The target is the biotin carboxyl carrier protein of acetyl-CoA carboxylase from a Clostridiaceae bacterium.

Target sequence: MDKQDIKELMQQFDQSSLNKFKLKKSDFELSFSKEINFDLSQADSARLMQASSQSIDPNADLKQAEENNLVEVRSPMVGTFYASGEEGGKPYVEVGDQIKAGQIVCIIDVMKTMNEIPAPVDGKVVSIHAEDGELMEFDSLLMILDTENVS

Starting minibinder sequence: SRQALINAAQLIIEALKRGYPVEISFKRLRSRRDRRIARRMTRLTRYLNRILKRSPRKAVRLMRIFYRSIQ

Predicted starting complex, target first:
Amino acid sequence: MDKQDIKELMQQFDQSSLNKFKLKKSDFELSFSKEINFDLSQADSARLMQASSQSIDPNADLKQAEENNLVEVRSPMVGTFYASGEEGGKPYVEVGDQIKAGQIVCIIDVMKTMNEIPAPVDGKVVSIHAEDGELMEFDSLLMILDTENVS
Amino acid sequence: SRQALINAAQLIIEALKRGYPVEISFKRLRSRRDRRIARRMTRLTRYLNRILKRSPRKAVRLMRIFYRSIQ
């Protein structure tokens, strides 16, 4: 399946009256939905959005907030990545976890010395870019945190 | 396979660009690395669905960041 096939599929779904679509392939299954199910009704949401959007340029504000909310956690040294403190152990963090500044997120093993890497800020783990046993170079990206709405 | 993970990420990106929440599950991944990536993609996608209405461009950007990490 190439990019053009994907775009054609999405365009057909966009133009259809269907609210949901399920794609089944041998390796994975996806479902898409045109609506997000929340507690508020669509009419209530539209009225609230209309009232709040009349006085501001929302594109400029949204762009600025999104750029300021992501923090990259990078390896401070060359060494071997481990997600847990012991072989076969539970990872310190997983994608989707809310973590606190100072919380240990992984180990970088340098010449048989286990260096604990702390989270630089509070945030939600968005992605982990390293695998157990992978050699990390200096400044290699380890994970990305989303700091929006940290509490 | 790695190609299946790449295809899934591309599909998710296109759906998120259109404001469509996505649910995904994987089957028959051979390597431990691929299964781990699949789990991470699934967990990230759940988070992206939650922020999609409020921050649709952020949801797309985060999935693109993840997509680059698995290429």

Nothing here is measured: all structures and outcomes are computed predictions.

## Glu23Pro

What does Glu23Pro do in the binder's strand?

It is predicted to be harmful compared with the starting design. Neither version has a reliable placement on the target, so contacts cannot explain the difference, though proline lacks the backbone NH used in strand pairing and may suit this site poorly. The starting design remains the template, the best design so far, on which each new variant is built.

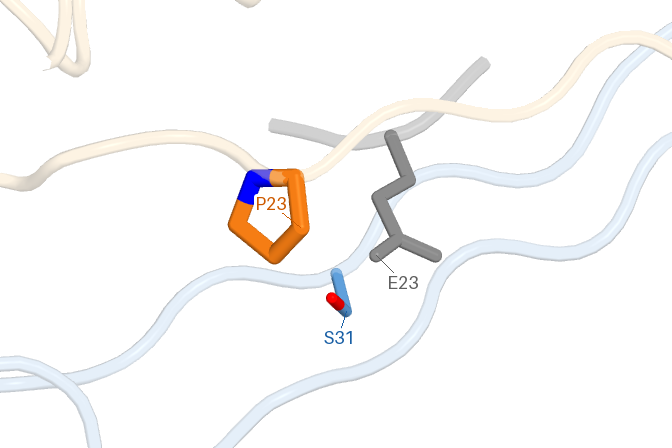
Binder Glu23Pro, with the old side chain in gray, the new one in orange and target Ser31 in blue. Only one of the repeated predictions is pictured each time, with dashes for its possible hydrogen bonds; a bond that most other predictions lack is treated as absent in the text.

## Glu23Ser

How does the binder respond to Glu23Ser at the same strand position?

Predicted binding is essentially unchanged, and the template keeps Glu23. The placement is still uncertain. Serine removes the charge but leaves an ordinary backbone, which suggests that proline's cost comes from its ring more than from the lost charge.

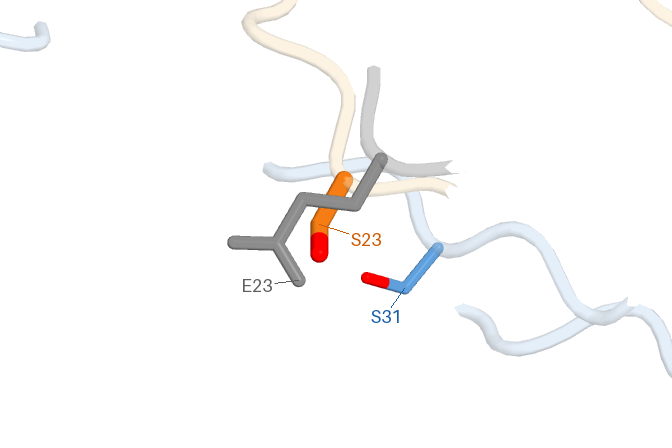
Binder Glu23Ser, shown with target Ser31.

## Glu23Asp/Tyr47Phe

What follows from Glu23Asp/Tyr47Phe, in the binder's strand and second helix?

The calculation disfavors the pair, and it is dropped. Aspartate shortens the acidic side chain and is generally a poorer strand former, while phenylalanine keeps the tyrosine ring without its hydroxyl. With no dependable pose before or after, the loss cannot be traced to a contact or to either replacement.

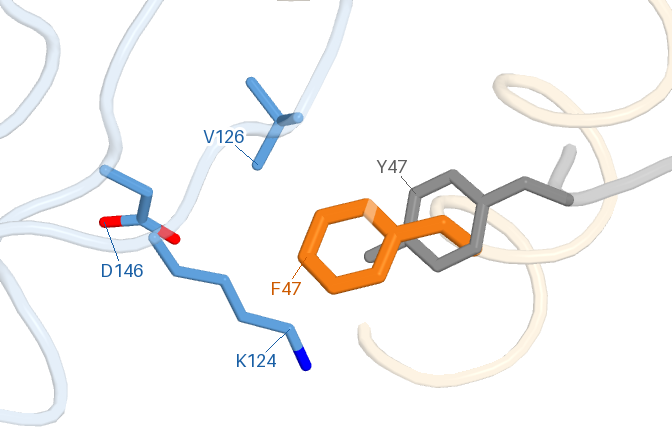
Binder Tyr47Phe with target Lys124, Val126 and Asp146.

## Tyr20Val/Lys27Met/Ser55Arg

How do three replacements in the binder's loops, Tyr20Val/Lys27Met/Ser55Arg, fare together?

This variant is predicted to bind worse, so the template stands. It trades an aromatic ring for a small branched group, removes one positive charge and adds another elsewhere. The binder still finds no settled position, leaving no contacts to explain the result, which applies only to the combination.

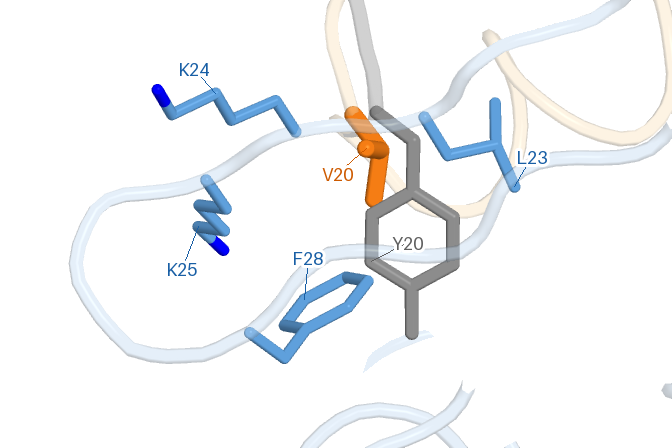
Binder Tyr20Val with target Leu23, Lys24, Lys25 and Phe28.

## Glu14Asn/Ser25Pro

What is the effect of Glu14Asn/Ser25Pro, in the binder's first helix and strand?

Predicted binding is reduced, and neither replacement is kept. The pose remains too uncertain to interpret. Asparagine is a weaker helix former than glutamate and proline tends to disrupt strands, so either could unsettle the binder's own fold.

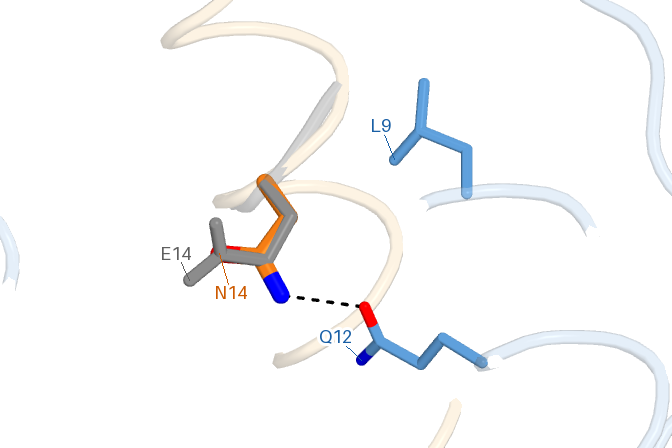
Binder Glu14Asn with target Leu9 and Gln12.

## Lys27Met/Leu48Ala/Lys58Asn

What happens with Lys27Met/Leu48Ala/Lys58Asn, spread over a binder loop and the second and third helices?

The modelled interface improves, and this variant becomes the template. The binder now takes a definite position. Its Met27 rests against target Ser17, and their backbones share a hydrogen bond. Binder Asn58 hydrogen-bonds through its backbone to target Glu66 and also bonds to the backbone of target Glu67 and Asn69.

A short, neutral amide plausibly fits this target loop better than a long lysine. Binder Ala48 makes no lasting contact with the target, though it could alter how the helices sit together. None of the three can be credited alone.

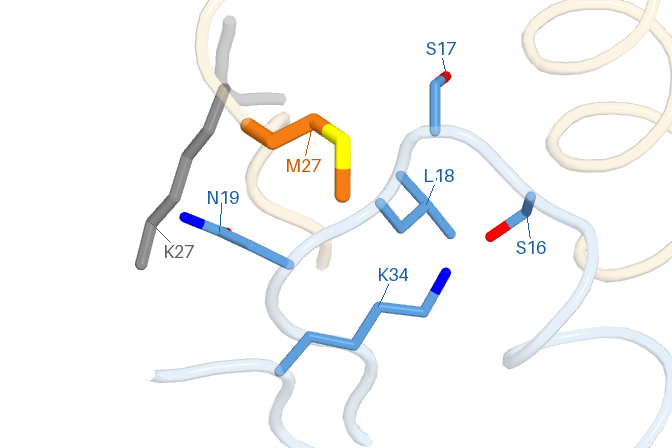
Binder Lys27Met with target Ser16, Ser17, Leu18, Asn19 and Lys34.

## Tyr20Gln/Arg61Asp/Arg68Gln

Where does Tyr20Gln/Arg61Asp/Arg68Gln, in a loop and the third helix, take the binder?

The modelled interface deteriorates sharply, and the variant is discarded. In the template, binder Tyr20 lies against target Met1, Leu23, Lys25 and Phe28. Binder Arg61 hydrogen-bonds to the backbone of target Glu67 and touches Asn68, while binder Arg68 forms a salt bridge with target Glu72.

The variant has no reliable pose. Losing the ring, breaking the salt bridge and bringing a negative charge toward an acidic loop could each contribute.

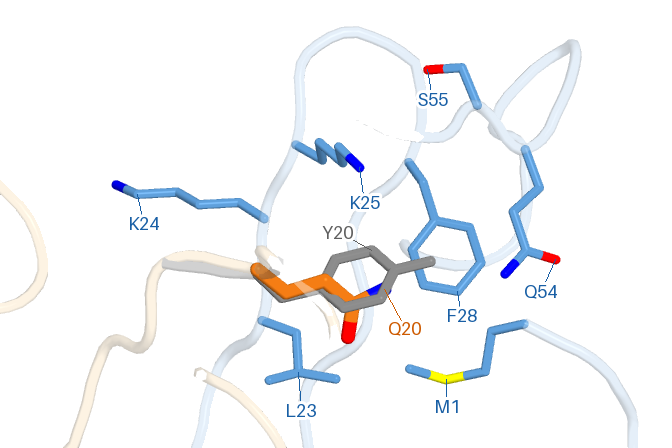
Binder Tyr20Gln with target residues including Met1, Leu23, Lys25 and Phe28.

## Ile65Leu

What does Ile65Leu do in the binder's third helix?

It is predicted to be very harmful, so Ile65 stays. The isoleucine nestles among target Leu70, Glu72, Leu141 and Ile144, and with leucine the binder loses its defined position. The two side chains are equal in size and similarly hydrophobic, so this largely nonpolar patch appears to select for shape, perhaps for branching close to the backbone.

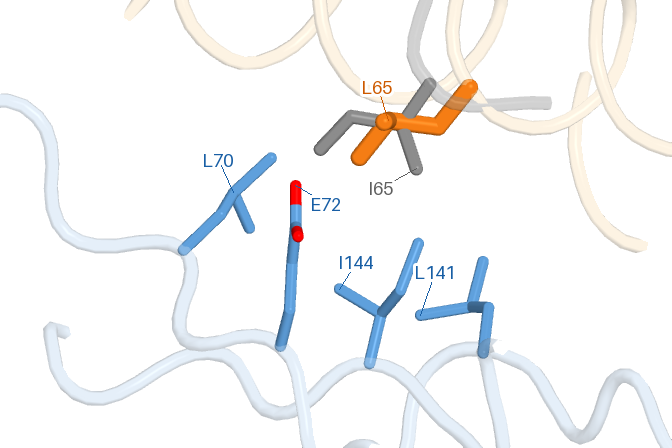
Binder Ile65Leu with target Leu70, Glu72, Leu141 and Ile144.

## Met27His/Asn58Arg

How does Met27His/Asn58Arg, in the loop after the binder's strand and in its third helix, compare with the template?

It is predicted to bind worse and is not kept. The pose becomes uncertain, whereas the template holds Met27 against target Ser17 and Asn58 against target Glu66, Glu67 and Asn69. Arginine may be too long to reproduce asparagine's hydrogen bonds despite the nearby negative charges, but histidine could also be responsible.

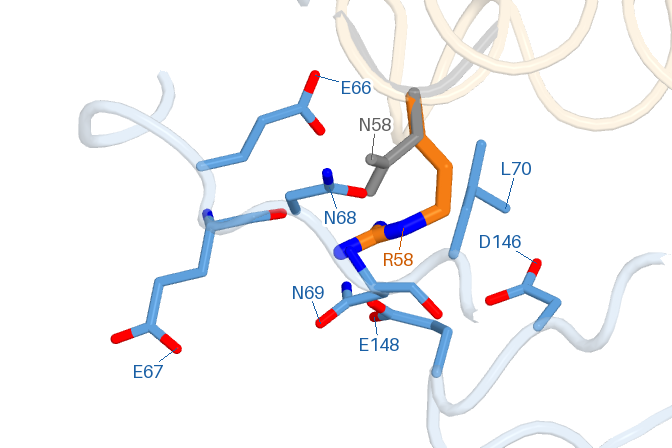
Binder Asn58Arg with target Glu66 through Leu70, Asp146 and Glu148.

## Phe26Met/Lys53Asn/Ile65Ala

What comes of Phe26Met/Lys53Asn/Ile65Ala, in the binder's strand, second helix and third helix?

The calculation strongly disfavors it, leaving the template as it is. No clear pose survives. Binder Phe26 normally leans on target Ser17 and Leu18, while binder Lys53 has no steady partner on the target. Alanine at binder position 65 probably leaves a gap beside target Leu70, Leu141 and Ile144, although its share of the loss is not isolated.

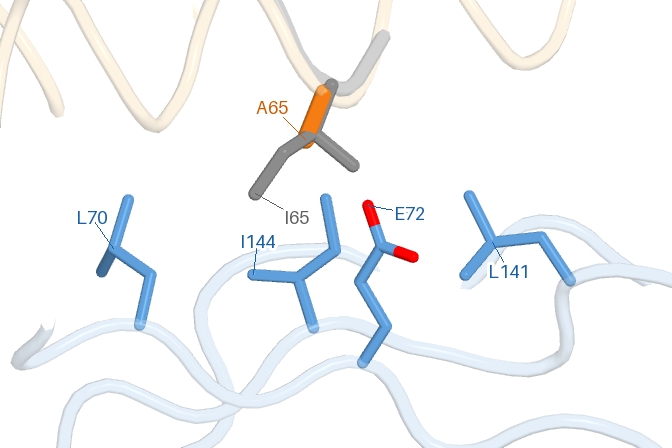
Binder Ile65Ala with target Leu70, Glu72, Leu141 and Ile144.

## Lys17Glu/Tyr20Val

How does the binder fare with Lys17Glu/Tyr20Val, in its first helix and the following loop?

Predicted binding is improved, and both replacements enter the template. Binder Val20 keeps tyrosine's contacts with target Leu23, Lys25 and Phe28 but gives up Met1. Elsewhere, binder Glu14 gains a hydrogen bond to target Gln12, and binder Val22 and Met27 reach target Leu23 and Lys34, respectively.

The smaller valine may let its neighbors settle closer. Binder position 17 has no steady target contact before or after, but its charge reversal could still matter.

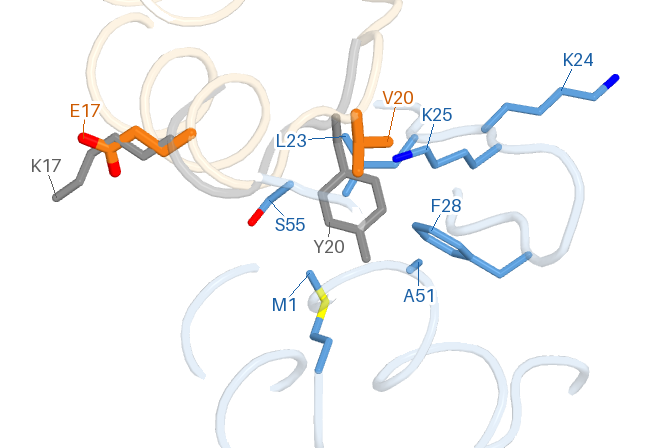
Binder Lys17Glu/Tyr20Val with target residues including Met1, Leu23, Lys25 and Phe28.

## Leu11Ile/Ile65Leu

What results from Leu11Ile/Ile65Leu, in the binder's first and third helices?

The variant is predicted to bind far worse and is set aside. Its placement is unreliable, whereas the template fits Leu11 against target Leu9, Gln12, Phe13 and Phe21, and Ile65 into the patch around target Leu70. Ile65Leu alone is very harmful in the earlier calculation and could account for this result, so little can be concluded about Leu11Ile.

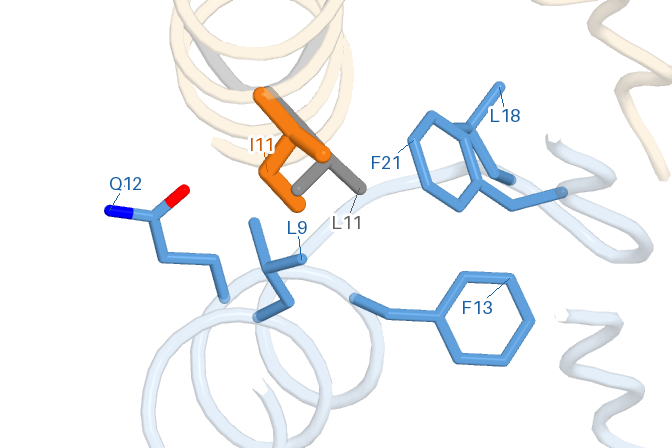
Binder Leu11Ile with target Leu9, Gln12, Phe13, Leu18 and Phe21.

## Ser55Arg

What does Ser55Arg do alone, in the loop between the binder's second and third helices?

The modelled interface improves greatly, and Arg55 joins the template. Serine hydrogen-bonds to target Glu66 and Glu148. Arginine instead forms salt bridges with target Asp146 and Glu148 and lies along the latter, while binder Met27 loses its contact with target Lys34.

A long, positive side chain seems well matched to this acidic pair. Both Ser55Arg and Tyr20Val also appear in a disfavored variant of the starting design, so their value apparently depends on the rest of the binder.

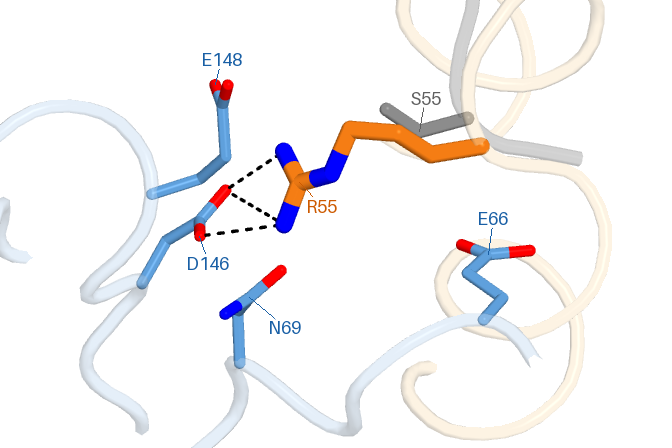
Binder Ser55Arg with target Glu66, Asn69, Asp146 and Glu148.

## Leu11Ile/Ser25Lys/Arg55Asp

What is the effect of Leu11Ile/Ser25Lys/Arg55Asp, in the binder's first helix, strand and a loop?

Predicted binding is greatly reduced, and the template is retained. The variant has no well-defined pose. Aspartate at binder position 55 would be expected to repel target Asp146 and Glu148, the partners of arginine.

The other replacements may add to the loss. Binder Ser25 pairs with the backbone of target Asn19 and Lys20 and also makes a side-chain hydrogen bond with Asn19 that lysine may not preserve. Isoleucine reshapes the binder surface facing target Leu9, Phe13 and Phe21.

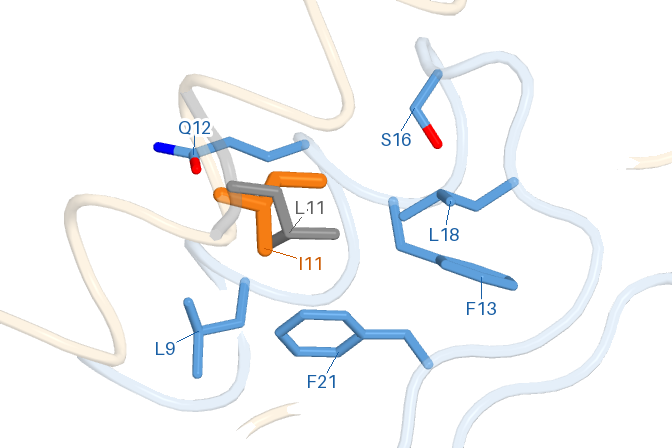
Binder Leu11Ile with target residues including Leu9, Phe13, Leu18 and Phe21.

## Ile65Thr

How does the binder respond to Ile65Thr in its third helix?

This replacement is strongly disfavored by the calculation and is not adopted. Threonine still touches target Glu72, Leu141 and Ile144 and adds a hydrogen bond to Glu72, but it no longer reaches Leu70. Its isoleucine-like branching may preserve the pose, yet the new bond apparently cannot make up for the lost hydrophobic contact.

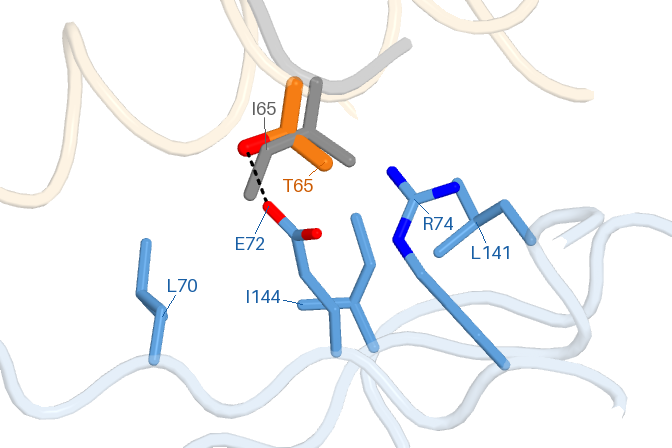
Binder Ile65Thr with target Leu70, Glu72, Arg74, Leu141 and Ile144.

## Met27Lys

What happens when Met27Lys restores the binder's original loop residue?

Predicted binding is about the same, and the template keeps Met27. The pose shifts, however: the backbone of binder Lys27 bonds to that of target Asp27 in place of Ser17. Binder Ala4, Leu11 and Val20 gain contacts with target Asp27, Phe28 and Met10, respectively. Methionine thus seems dispensable for predicted strength here, though it may influence where the binder sits.

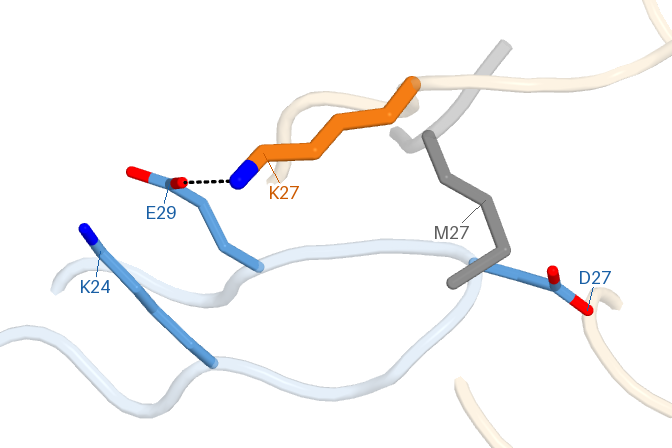
Binder Met27Lys with target Lys24, Asp27 and Glu29.

## Arg40Gln/Ile65Phe

What follows from Arg40Gln/Ile65Phe, in the binder's second and third helices?

The pair is predicted to be very harmful and is dropped. In the template, Arg40 lies against target His129 and forms a salt bridge with Glu131, which neutral glutamine cannot do. Phenylalanine may be too bulky for the space among target Leu70, Glu72, Leu141 and Ile144. Either change could explain why the variant has no dependable placement.

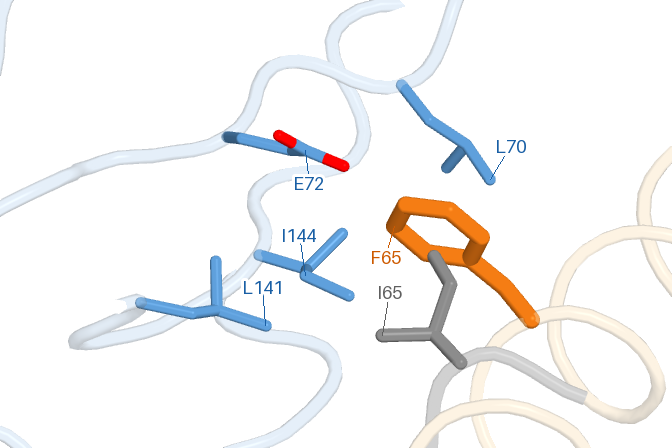
Binder Ile65Phe with target Leu70, Glu72, Leu141 and Ile144.

## Leu11Phe/Tyr47Ile

How does Leu11Phe/Tyr47Ile fare in the binder's first and second helices?

The modelled interface deteriorates, so the template stands. In a shifted pose, binder Phe11 meets target Met1, Ile6, Leu23, Phe28 and Leu30 instead of Leu9, Phe13 and Phe21. Binder Ile47 still touches target Val126 but loses tyrosine's contact and hydrogen bond with Asp146.

Binder Ala4, Val20 and Pro21 pick up target Asp27, Met10 and Ile36, respectively, while binder Asn58 loses its bonds to the backbone of target Glu67 and Asn69. The new packing seems not to repay the lost hydrogen bonds, though the two replacements cannot be separated.

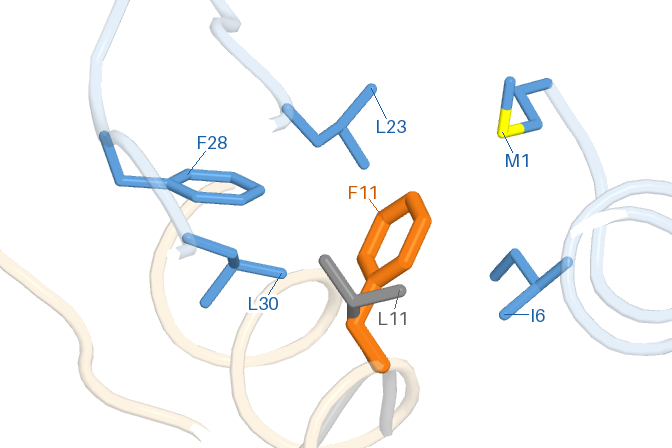
Binder Leu11Phe with target Met1, Ile6, Leu23, Phe28 and Leu30.

## The resulting design

Which design comes out best overall?

It is the template carrying Lys17Glu/Tyr20Val/Lys27Met/Leu48Ala/Ser55Arg/Lys58Asn, which has a confidently modelled interface and is predicted to bind far better than the starting design.

Final sequence: SRQALINAAQLIIEALERGVPVEISFMRLRSRRDRRIARRMTRLTRYANRILKRRPRNAVRLMRIFYRSIQ

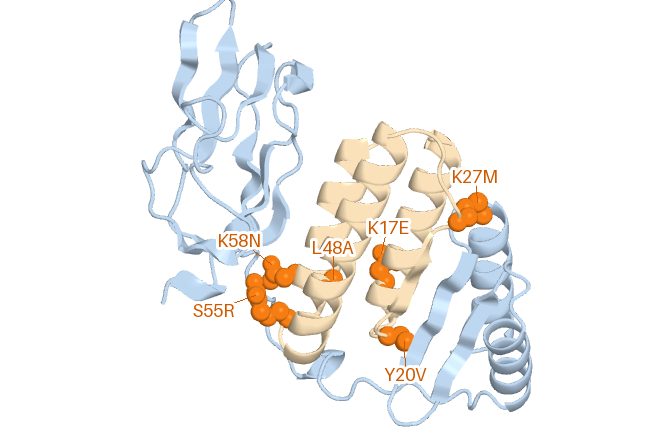
The final complex, with the target in pale blue, the binder in pale orange and side chains that differ from the start as orange spheres.

What does this target want from a binder?

The predictions most clearly favor isoleucine at binder position 65, against target Leu70, Leu141 and Ile144, and arginine at 55, beside target Asp146 and Glu148. Single replacements support both.

Combined replacements suggest, less firmly, asparagine at binder position 58 for the target loop from Glu66 to Asn69, a small hydrophobic residue at 20 for target Leu23, and leucine at 11 for target Leu9, Phe13 and Phe21. They also favor keeping binder Tyr47 by target Asp146, and binder Arg40, Arg61 and Arg68 by target Glu131, Glu66 and Glu72. The binder's strand pairs with the target backbone at Asn19, Lys20 and Lys22.

The calculations argue against leucine or threonine at binder position 65, and probably against alanine or phenylalanine there, proline in the strand, and acidic residues at 55 or 61.